Scientist: The binder covers an exposed strand, a neighbouring helix, nearby loops and the tail of an ACT domain-containing protein from unclassified Streptomyces.

The target sequence is: MTLTRSDALPEVVTACHTLTVTVQDGGHALTRISATLNNLSVRALSYRASDGGGLAVCEIVVPVADSPRAQAKLLRCVDIVGLTARPARGLPVEPS

The starting minibinder, of 85 residues, is: HHRFPFVIPVPRDRGGTRSVAARIHITIELADSGRVVSFDLEIRPVAHPDDPMTEAEIRRLERAANHRAVLAALRDARRQLAALQ

Computed backbone of the complex, before any changes:
Amino acid sequence: MTLTRSDALPEVVTACHTLTVTVQDGGHALTRISATLNNLSVRALSYRASDGGGLAVCEIVVPVADSPRAQAKLLRCVDIVGLTARPARGLPVEPS
Amino acid sequence: HHRFPFVIPVPRDRGGTRSVAARIHITIELADSGRVVSFDLEIRPVAHPDDPMTEAEIRRLERAANHRAVLAALRDARRQLAALQ
């Protein structure tokens, strides 16, 4: 007798953090953030800025295991004004 | 909005390799100046029901794709903007 996948085992969803970065946008902030996160597991990224400059907000979804390293790397950026982290659900997998 | 496949080889525990894939979803908005107003990226691993990806394989795929995808998408968007001006 075998258990069905849906009924017997909870789906494993990798726990993630959403990191919210506030940065002074001199025109290159997105590229700088992305380069800072190079070689880290970034599942999603959302960047919002205004045409006239000023502050931009970037939300970055990383697995919980990678969150401390990602935060440490981001805090070394001179343009960063603020950084917070909060729990997030993992992202859905594409059907094959 | 753009969706495209991204595929890499990964090693198996017993030697050899297998392919793992994700679909990369990108949406970009640039101002007329070329400044980024909005950028969205999502990396969605493709399901492998008969040979499921481990967490390590998923993370390897995400590490390989993320910055490269950002740079490629920005380059393409800026080229399109320049062509309109």
């Amino acid at each position: 007798m075998t258990l069905t996948r849906s009924d017997a085992l909870p789906e494993v969803v990798t726990a993630c953090h959403t990191l919210t970065v506030t940065v002074q946008d001199g025109g290159h902030a997105l590229t700088r953030i992305s380069a800072t996160l190079n070689n880290l597991s970034v599942r999603a990224l959302s960047y919002r800025a205004s045409d006239g400059g000023g502050l931009a907000v970037c939300e970055i979804v990383v697995p919980v295991a990678d969150s401390p390293r990602a935060q440490a790397k981001l805090l070394r950026c001179v343009d960063i004004v603020g950084l917070t982290a909060r729990p997030a659900r993992g992202l859905p997998v594409e059907p094959s | 909005h753009h969706r495209f496949p991204f595929v890499i080889p990964v090693p198996r525990d017993r030697g050899g390799t297998r392919s793992v894939a994700a679909r990369i979803h990108i949406t970009i908005e640039l101002a007329d100046s070329g400044r980024v107003v909005s950028f969205d990226l999502e990396i969605r691993p493709v399901a492998h029901p008969d040979d499921p990806m481990t967490e390590a394989e998923i993370r390897r795929l995400e590490r390989a794709a993320n910055h490269r995808a950002v740079l490629a998408a920005l380059r393409d968007a800026r080229r399109q903007l320049a062509a309109l001006q």

How do they meet?

Colleague: The binder's third strand pairs with the target strand from R43 to A49, while its helix lies against the stretch from target L30 to S41. All structures and binding effects here are computed rather than measured, so they may be mistaken.

Scientist: Let's compare each mutant with the running best, initially the starting design. What does R59E do in the binder's helix?

Colleague: Predicted binding is essentially unchanged. Arginine forms a salt bridge with target D66, whereas glutamate bridges to target R43 but sits near the like charge of D66. With both charges nearby, the effects may cancel. The starting design stays.

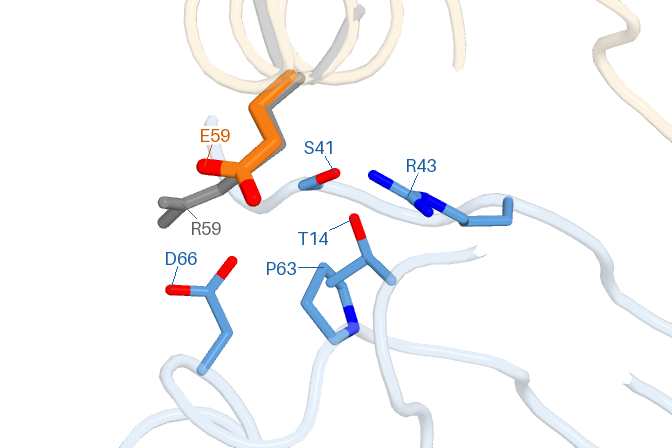
R59E near target S41, R43 and D66, with the old side chain gray, the new one orange and target residues blue. Only one of the repeated predictions is pictured each time, with dashes for its possible hydrogen bonds; the discussion ignores those that don't recur across predictions.

Scientist: And N66F, further along that helix?

Colleague: It is predicted to be helpful, and becomes the running best. Asparagine hydrogen-bonds to the backbone of target L40 and touches V42. Phenylalanine gives up that bond but lies against target S34, L37, V42 and L45. Covering this largely hydrophobic patch probably outweighs the lost polar contact.

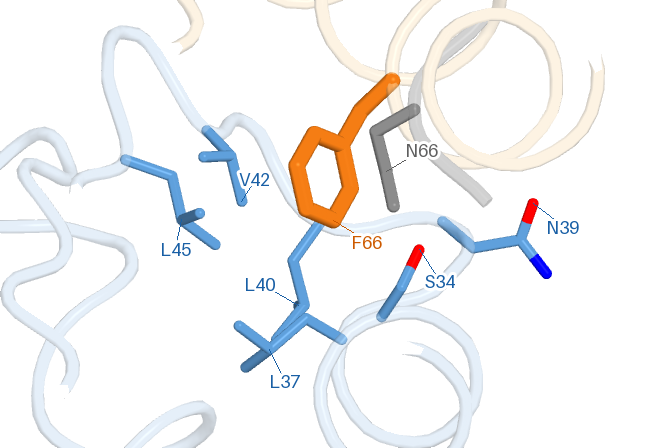
N66F among target S34, L37, L40, V42 and L45.

Scientist: What about S19R in a loop with H67R in the helix?

Colleague: The pair ranks about the same and is not kept. Neither residue at binder position 19 holds a lasting target contact. Arginine at 67 loses histidine's hydrogen bond to target S34 but still meets A35 and N38, suggesting that bond is dispensable.

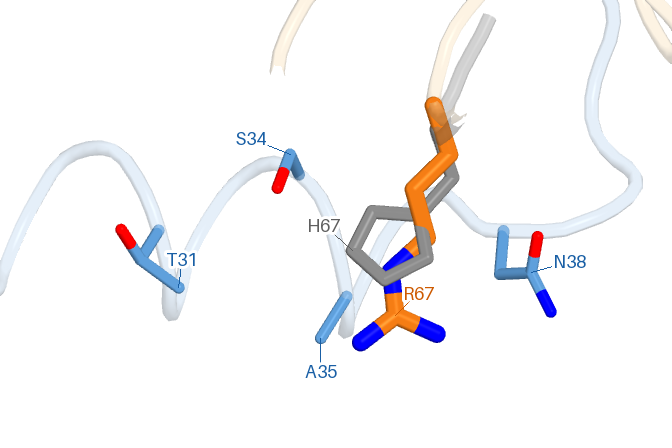
H67R beside target S34, A35 and N38.

Scientist: How about V36A, in the loop before the pairing strand, with R59A?

Colleague: This mutant is far less likely to bind, by the model, and cannot be placed reliably on the target. It trims the valine that meets target L30 and Y47 and removes the long arginine side chain. The earlier tolerance at position 59 casts suspicion on V36A, though neither replacement is isolated.

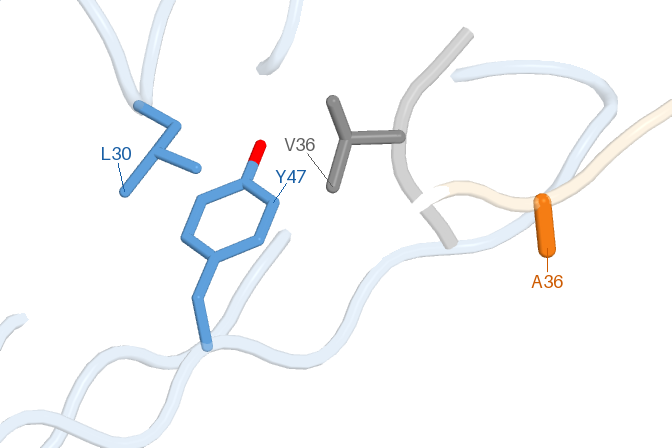
V36A laid onto the earlier design's pose, beside target L30 and Y47.

Scientist: What happens with V36L and F66M?

Colleague: Predicted binding is reduced. Leucine still reaches target L30 and Y47, but methionine misses target L45, which phenylalanine touches. Binder R35 and S38 also lose hydrogen bonds. Poorer coverage of the patch or a disturbed loop could be responsible.

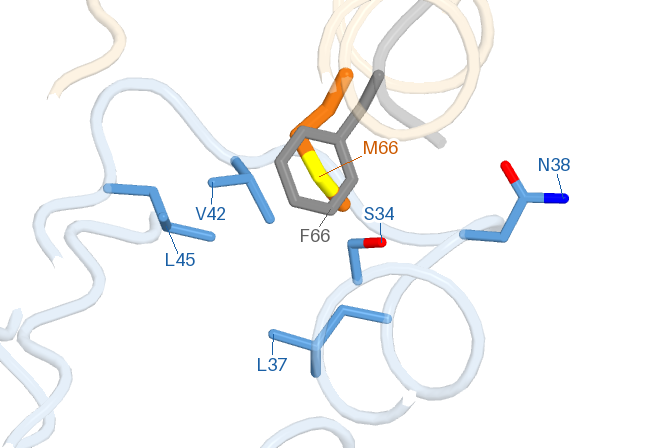
F66M with target S34, L37, V42 and L45.

Scientist: And R35I in that loop, with E62D in the helix?

Colleague: This is expected to be a much weaker binder. Aspartate preserves glutamate's contacts with target S41 and R43. Isoleucine, however, cannot reproduce arginine's salt bridge to target D25 or its hydrogen bonds to the D25 and D51 backbones. The binder shifts, and its V36 leaves target L30 and Y47. That points to R35I without proving it.

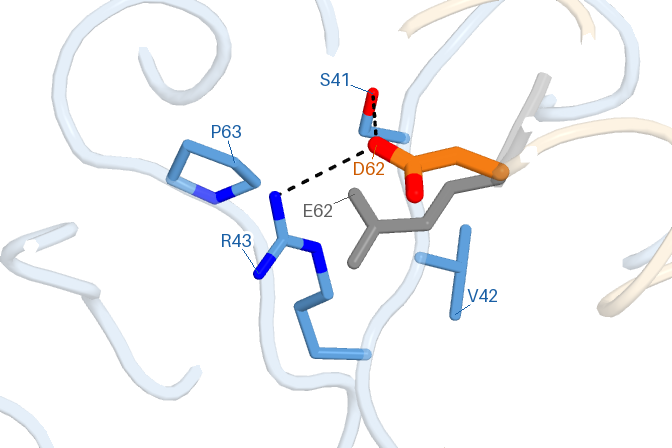
E62D next to target S41 and R43.

Scientist: What do the helix replacements I58L and F66L do?

Colleague: They are predicted to be harmless, but are not carried forward. Leucine at 58 rests against target R43, which isoleucine only grazes. Leucine at 66 meets the same target residues as phenylalanine, including L45, so hydrophobic coverage may matter more than an aromatic ring.

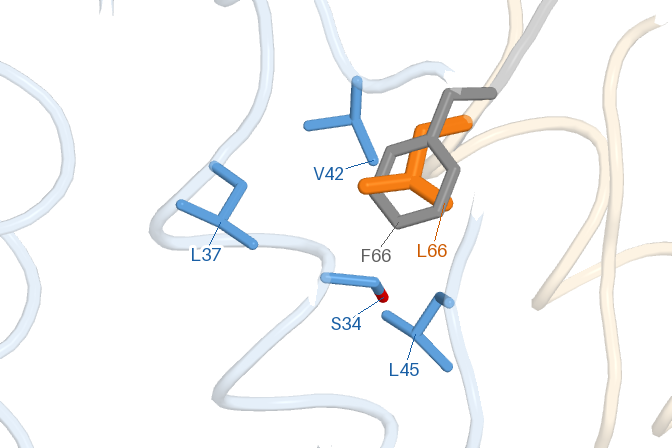
F66L among target S34, L37, V42 and L45.

Scientist: How does S33V in the loop fare with V37I in the pairing strand?

Colleague: The mutant ranks far worse. Position 37 keeps its backbone bond to target A49, but valine at 33 loses serine's hydrogen bond to target D51. Binder A31 also leaves D51, and binder R35 loses its bond to the target D25 backbone. The loop's fit seems to suffer, through either replacement or both.

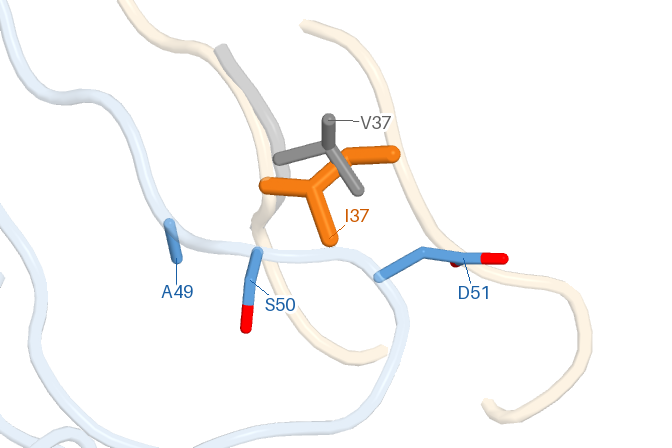
V37I alongside target A49, S50 and D51.

Scientist: What about R63L alone, in the helix?

Colleague: It is predicted to be harmful. Arginine lies along target N39, L40 and S41. Leucine no longer reaches S41, and binder R59 loses touch with it too. A long polar side chain may suit this partly polar target loop better.

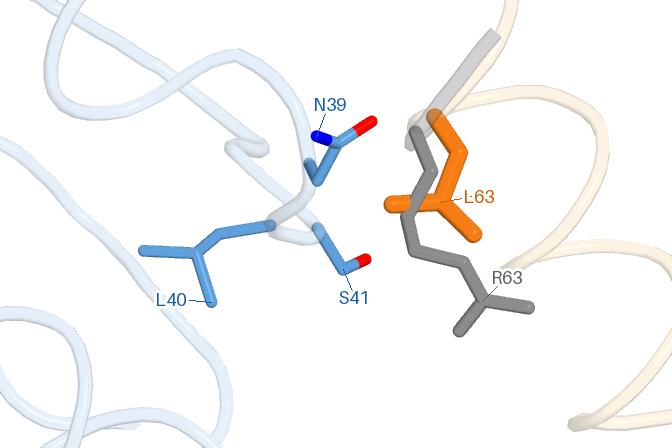
R63L by target N39, L40 and S41.

Scientist: And V46I, just past the pairing strand?

Colleague: Predicted binding stays about level, so valine remains. It has no persistent target contact in the running best, while isoleucine reaches E94 and S96 in the target's tail. Extra contact with those polar residues apparently adds little.

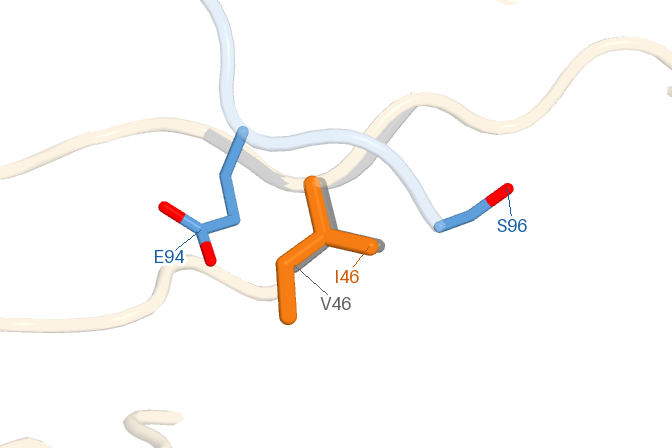
V46I near target E94 and S96.

Scientist: What comes of the loop replacements S33K and V36M?

Colleague: Predicted binding is greatly reduced. Lysine loses serine's bond to target D51 and merely brushes G52. Methionine meets target A49 and S50 instead of L30 and Y47, and binder R35 loses hydrogen bonds to the target backbone. These longer side chains may not fit the loop's arrangement.

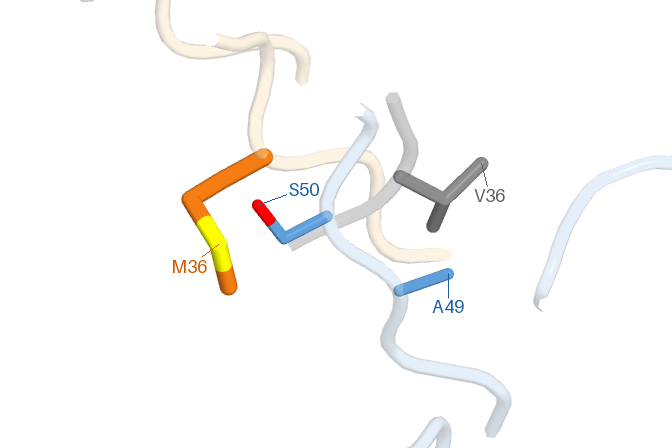
V36M near target A49 and S50, with the old binder laid onto the new pose.

Scientist: How about S38E in the pairing strand with M53I in the loop before the helix?

Colleague: Predicted binding is improved, and both join N66F in the running best. Glutamate lies against target R48 without serine's hydrogen bond, and position 53 has no lasting target contact either way. Binder R23 and H25 engage target E94, while binder S33 releases target D51. A negative charge near R48 could help, but no salt bridge appears, and the contacts don't settle which replacement matters.

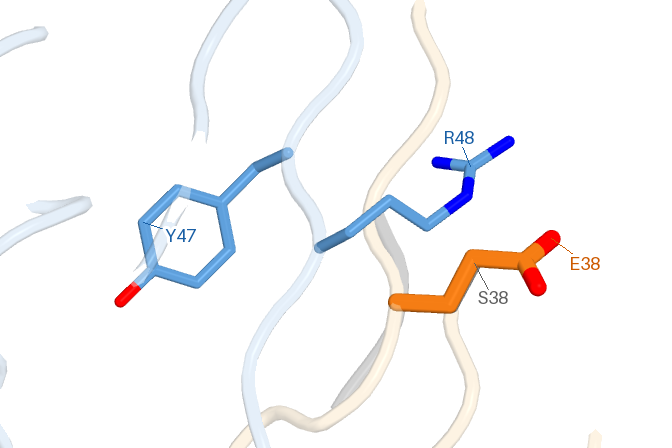
S38E beside target Y47 and R48.

Scientist: What does I43M do in the pairing strand?

Colleague: It ranks about level and is not adopted. The backbone bond to target R43 persists, and methionine adds side-chain contact with that residue, to no evident benefit.

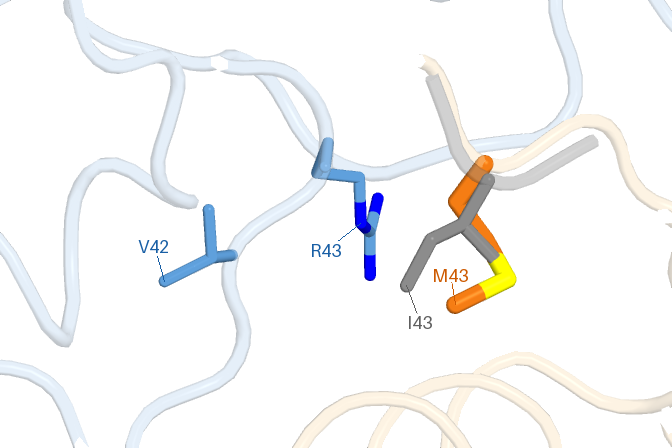
I43M with target V42 and R43.

Scientist: And I43D together with V70L in the helix?

Colleague: By the model, binding becomes far less likely, and the binder's placement is uncertain. In the running best, I43 pairs with target R43 and V70 touches target S34. Aspartate generally suits strands poorly, and leucine might crowd the target helix, but either explanation is conjecture.

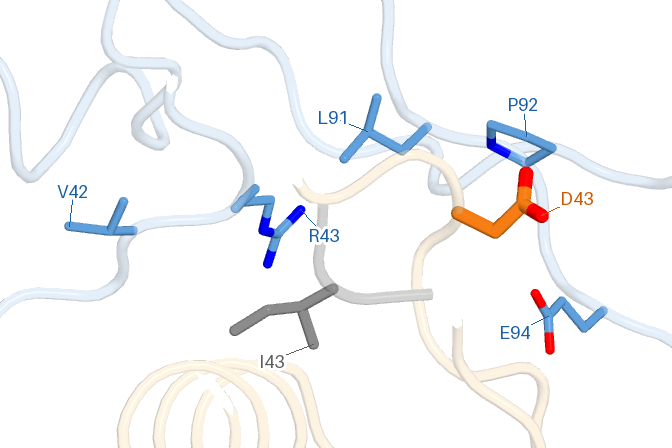
I43D laid onto the earlier design's pose, near target V42, R43 and E94.

Scientist: What about L74I, later in the helix?

Colleague: A weaker binder is expected. Both side chains touch target L30, so that contact doesn't explain it. Isoleucine branches nearer the backbone and favors helices less, which might underlie small changes elsewhere, such as binder P45 leaving target V12.

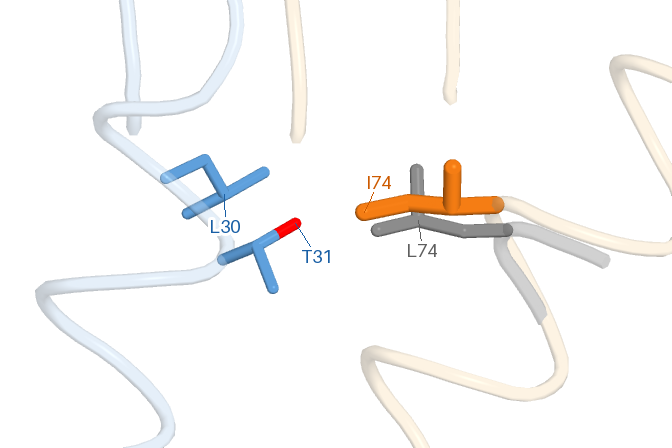
L74I next to target L30 and T31.

Scientist: How do E38Q and E62M fare together?

Colleague: Predicted binding is about unchanged, and the running best stays. Glutamine still rests on target R48. Methionine keeps contact with target S41 but loses the hydrogen bond to it and the salt bridge to target R43. Neither negative charge looks essential, although new contacts from binder I43, I58 and R63 may compensate.

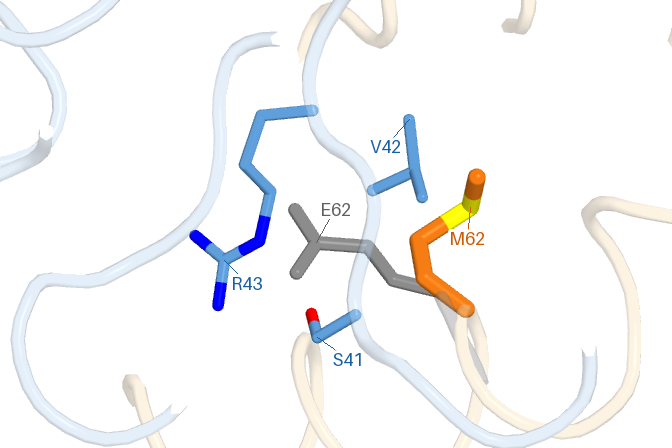
E62M by target S41, V42 and R43.

Scientist: And H25Y in the second strand, with V37F?

Colleague: That combination ranks much worse. Tyrosine loses histidine's hydrogen bond and contact with target E94. Phenylalanine keeps the backbone bond to target A49, but its side chain meets L30 and Y47 instead of D51, and binder R35 rearranges its bonds. Either the lost tail contact or the altered loop could outweigh the added hydrophobic contact.

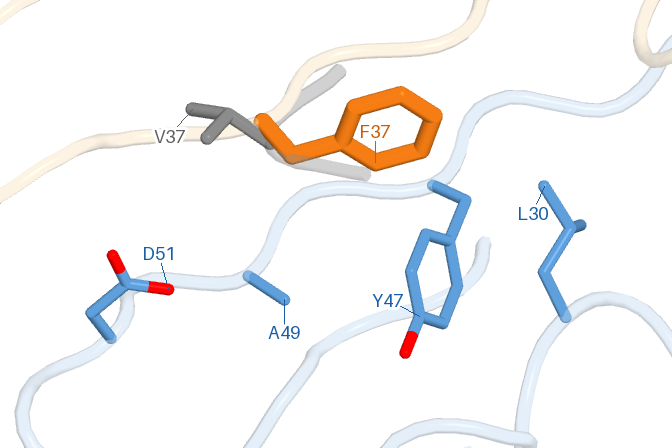
V37F among target L30, Y47, A49 and D51.

Scientist: What about H1R, at the binder's amino terminus?

Colleague: It is predicted to be harmless, and is left out. Histidine only skims target D51 and arginine finds no stable partner, so this position seems peripheral.

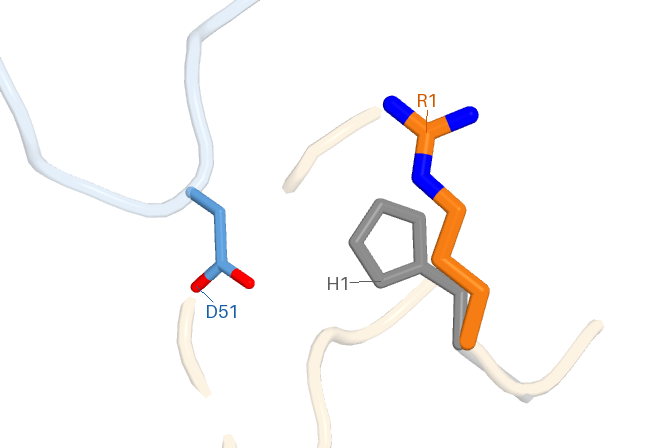
H1R with target D51.

Scientist: What happens with R35A in the loop and L41E in the pairing strand?

Colleague: They are predicted to be very harmful, leaving no dependable arrangement of the complex. Alanine removes the side chain that bonds to target D25, S50 and D51. Glutamate puts a charge where leucine pairs with the hydrophobic target L45. Either could account for the drop.

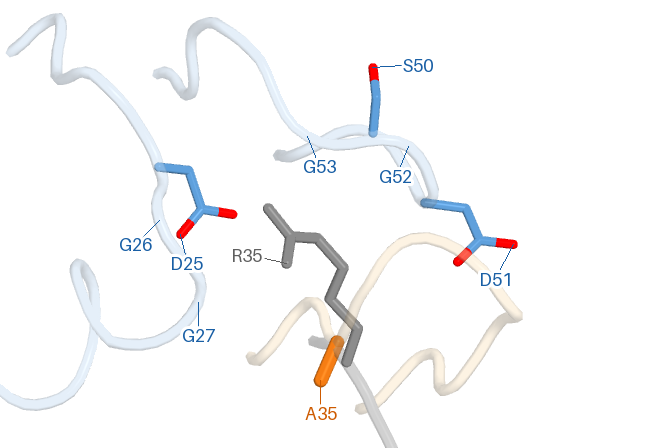
R35A laid onto the earlier design's pose, near target D25, S50 and D51.

Scientist: Which design is best overall?

Colleague: The one carrying S38E, M53I and N66F, which ranks far better than the start and has a confidently predicted interface.

Its sequence is: HHRFPFVIPVPRDRGGTRSVAARIHITIELADSGRVVEFDLEIRPVAHPDDPITEAEIRRLERAAFHRAVLAALRDARRQLAALQ

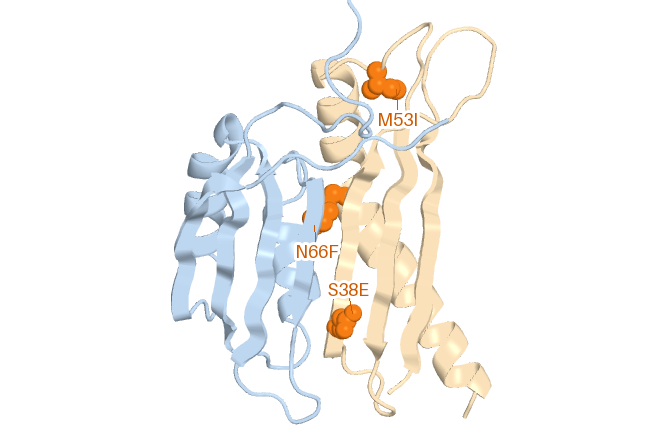
The final complex, with the target pale blue, the binder pale orange and the side chains of S38E, M53I and N66F as orange spheres.

Scientist: So what does this target want from a binder?

Colleague: The predictions favor a strand whose V37, F39, L41 and I43 pair through their backbones with target A49, Y47, L45 and R43. Beside it, they favor a hydrophobic side chain at binder position 66 that reaches target V42 and L45, either phenylalanine or apparently leucine. In the same helix, arginine is preferred to leucine at 63, and leucine to isoleucine at 74. Binder R23, H25 and R44 offer polar partners to target E94.

The loop before the strand looks especially sensitive, with binder R35 bonding to target D25 and binder V36 resting on target Y47. Every mutant altering binder position 33, 35, 36 or 37 ranks worse, although each carries two replacements. The predictions therefore favor preserving that region and, more tentatively, avoiding acidic residues at binder positions 41 and 43, while leaving more freedom of charge at 38, 59 and 62.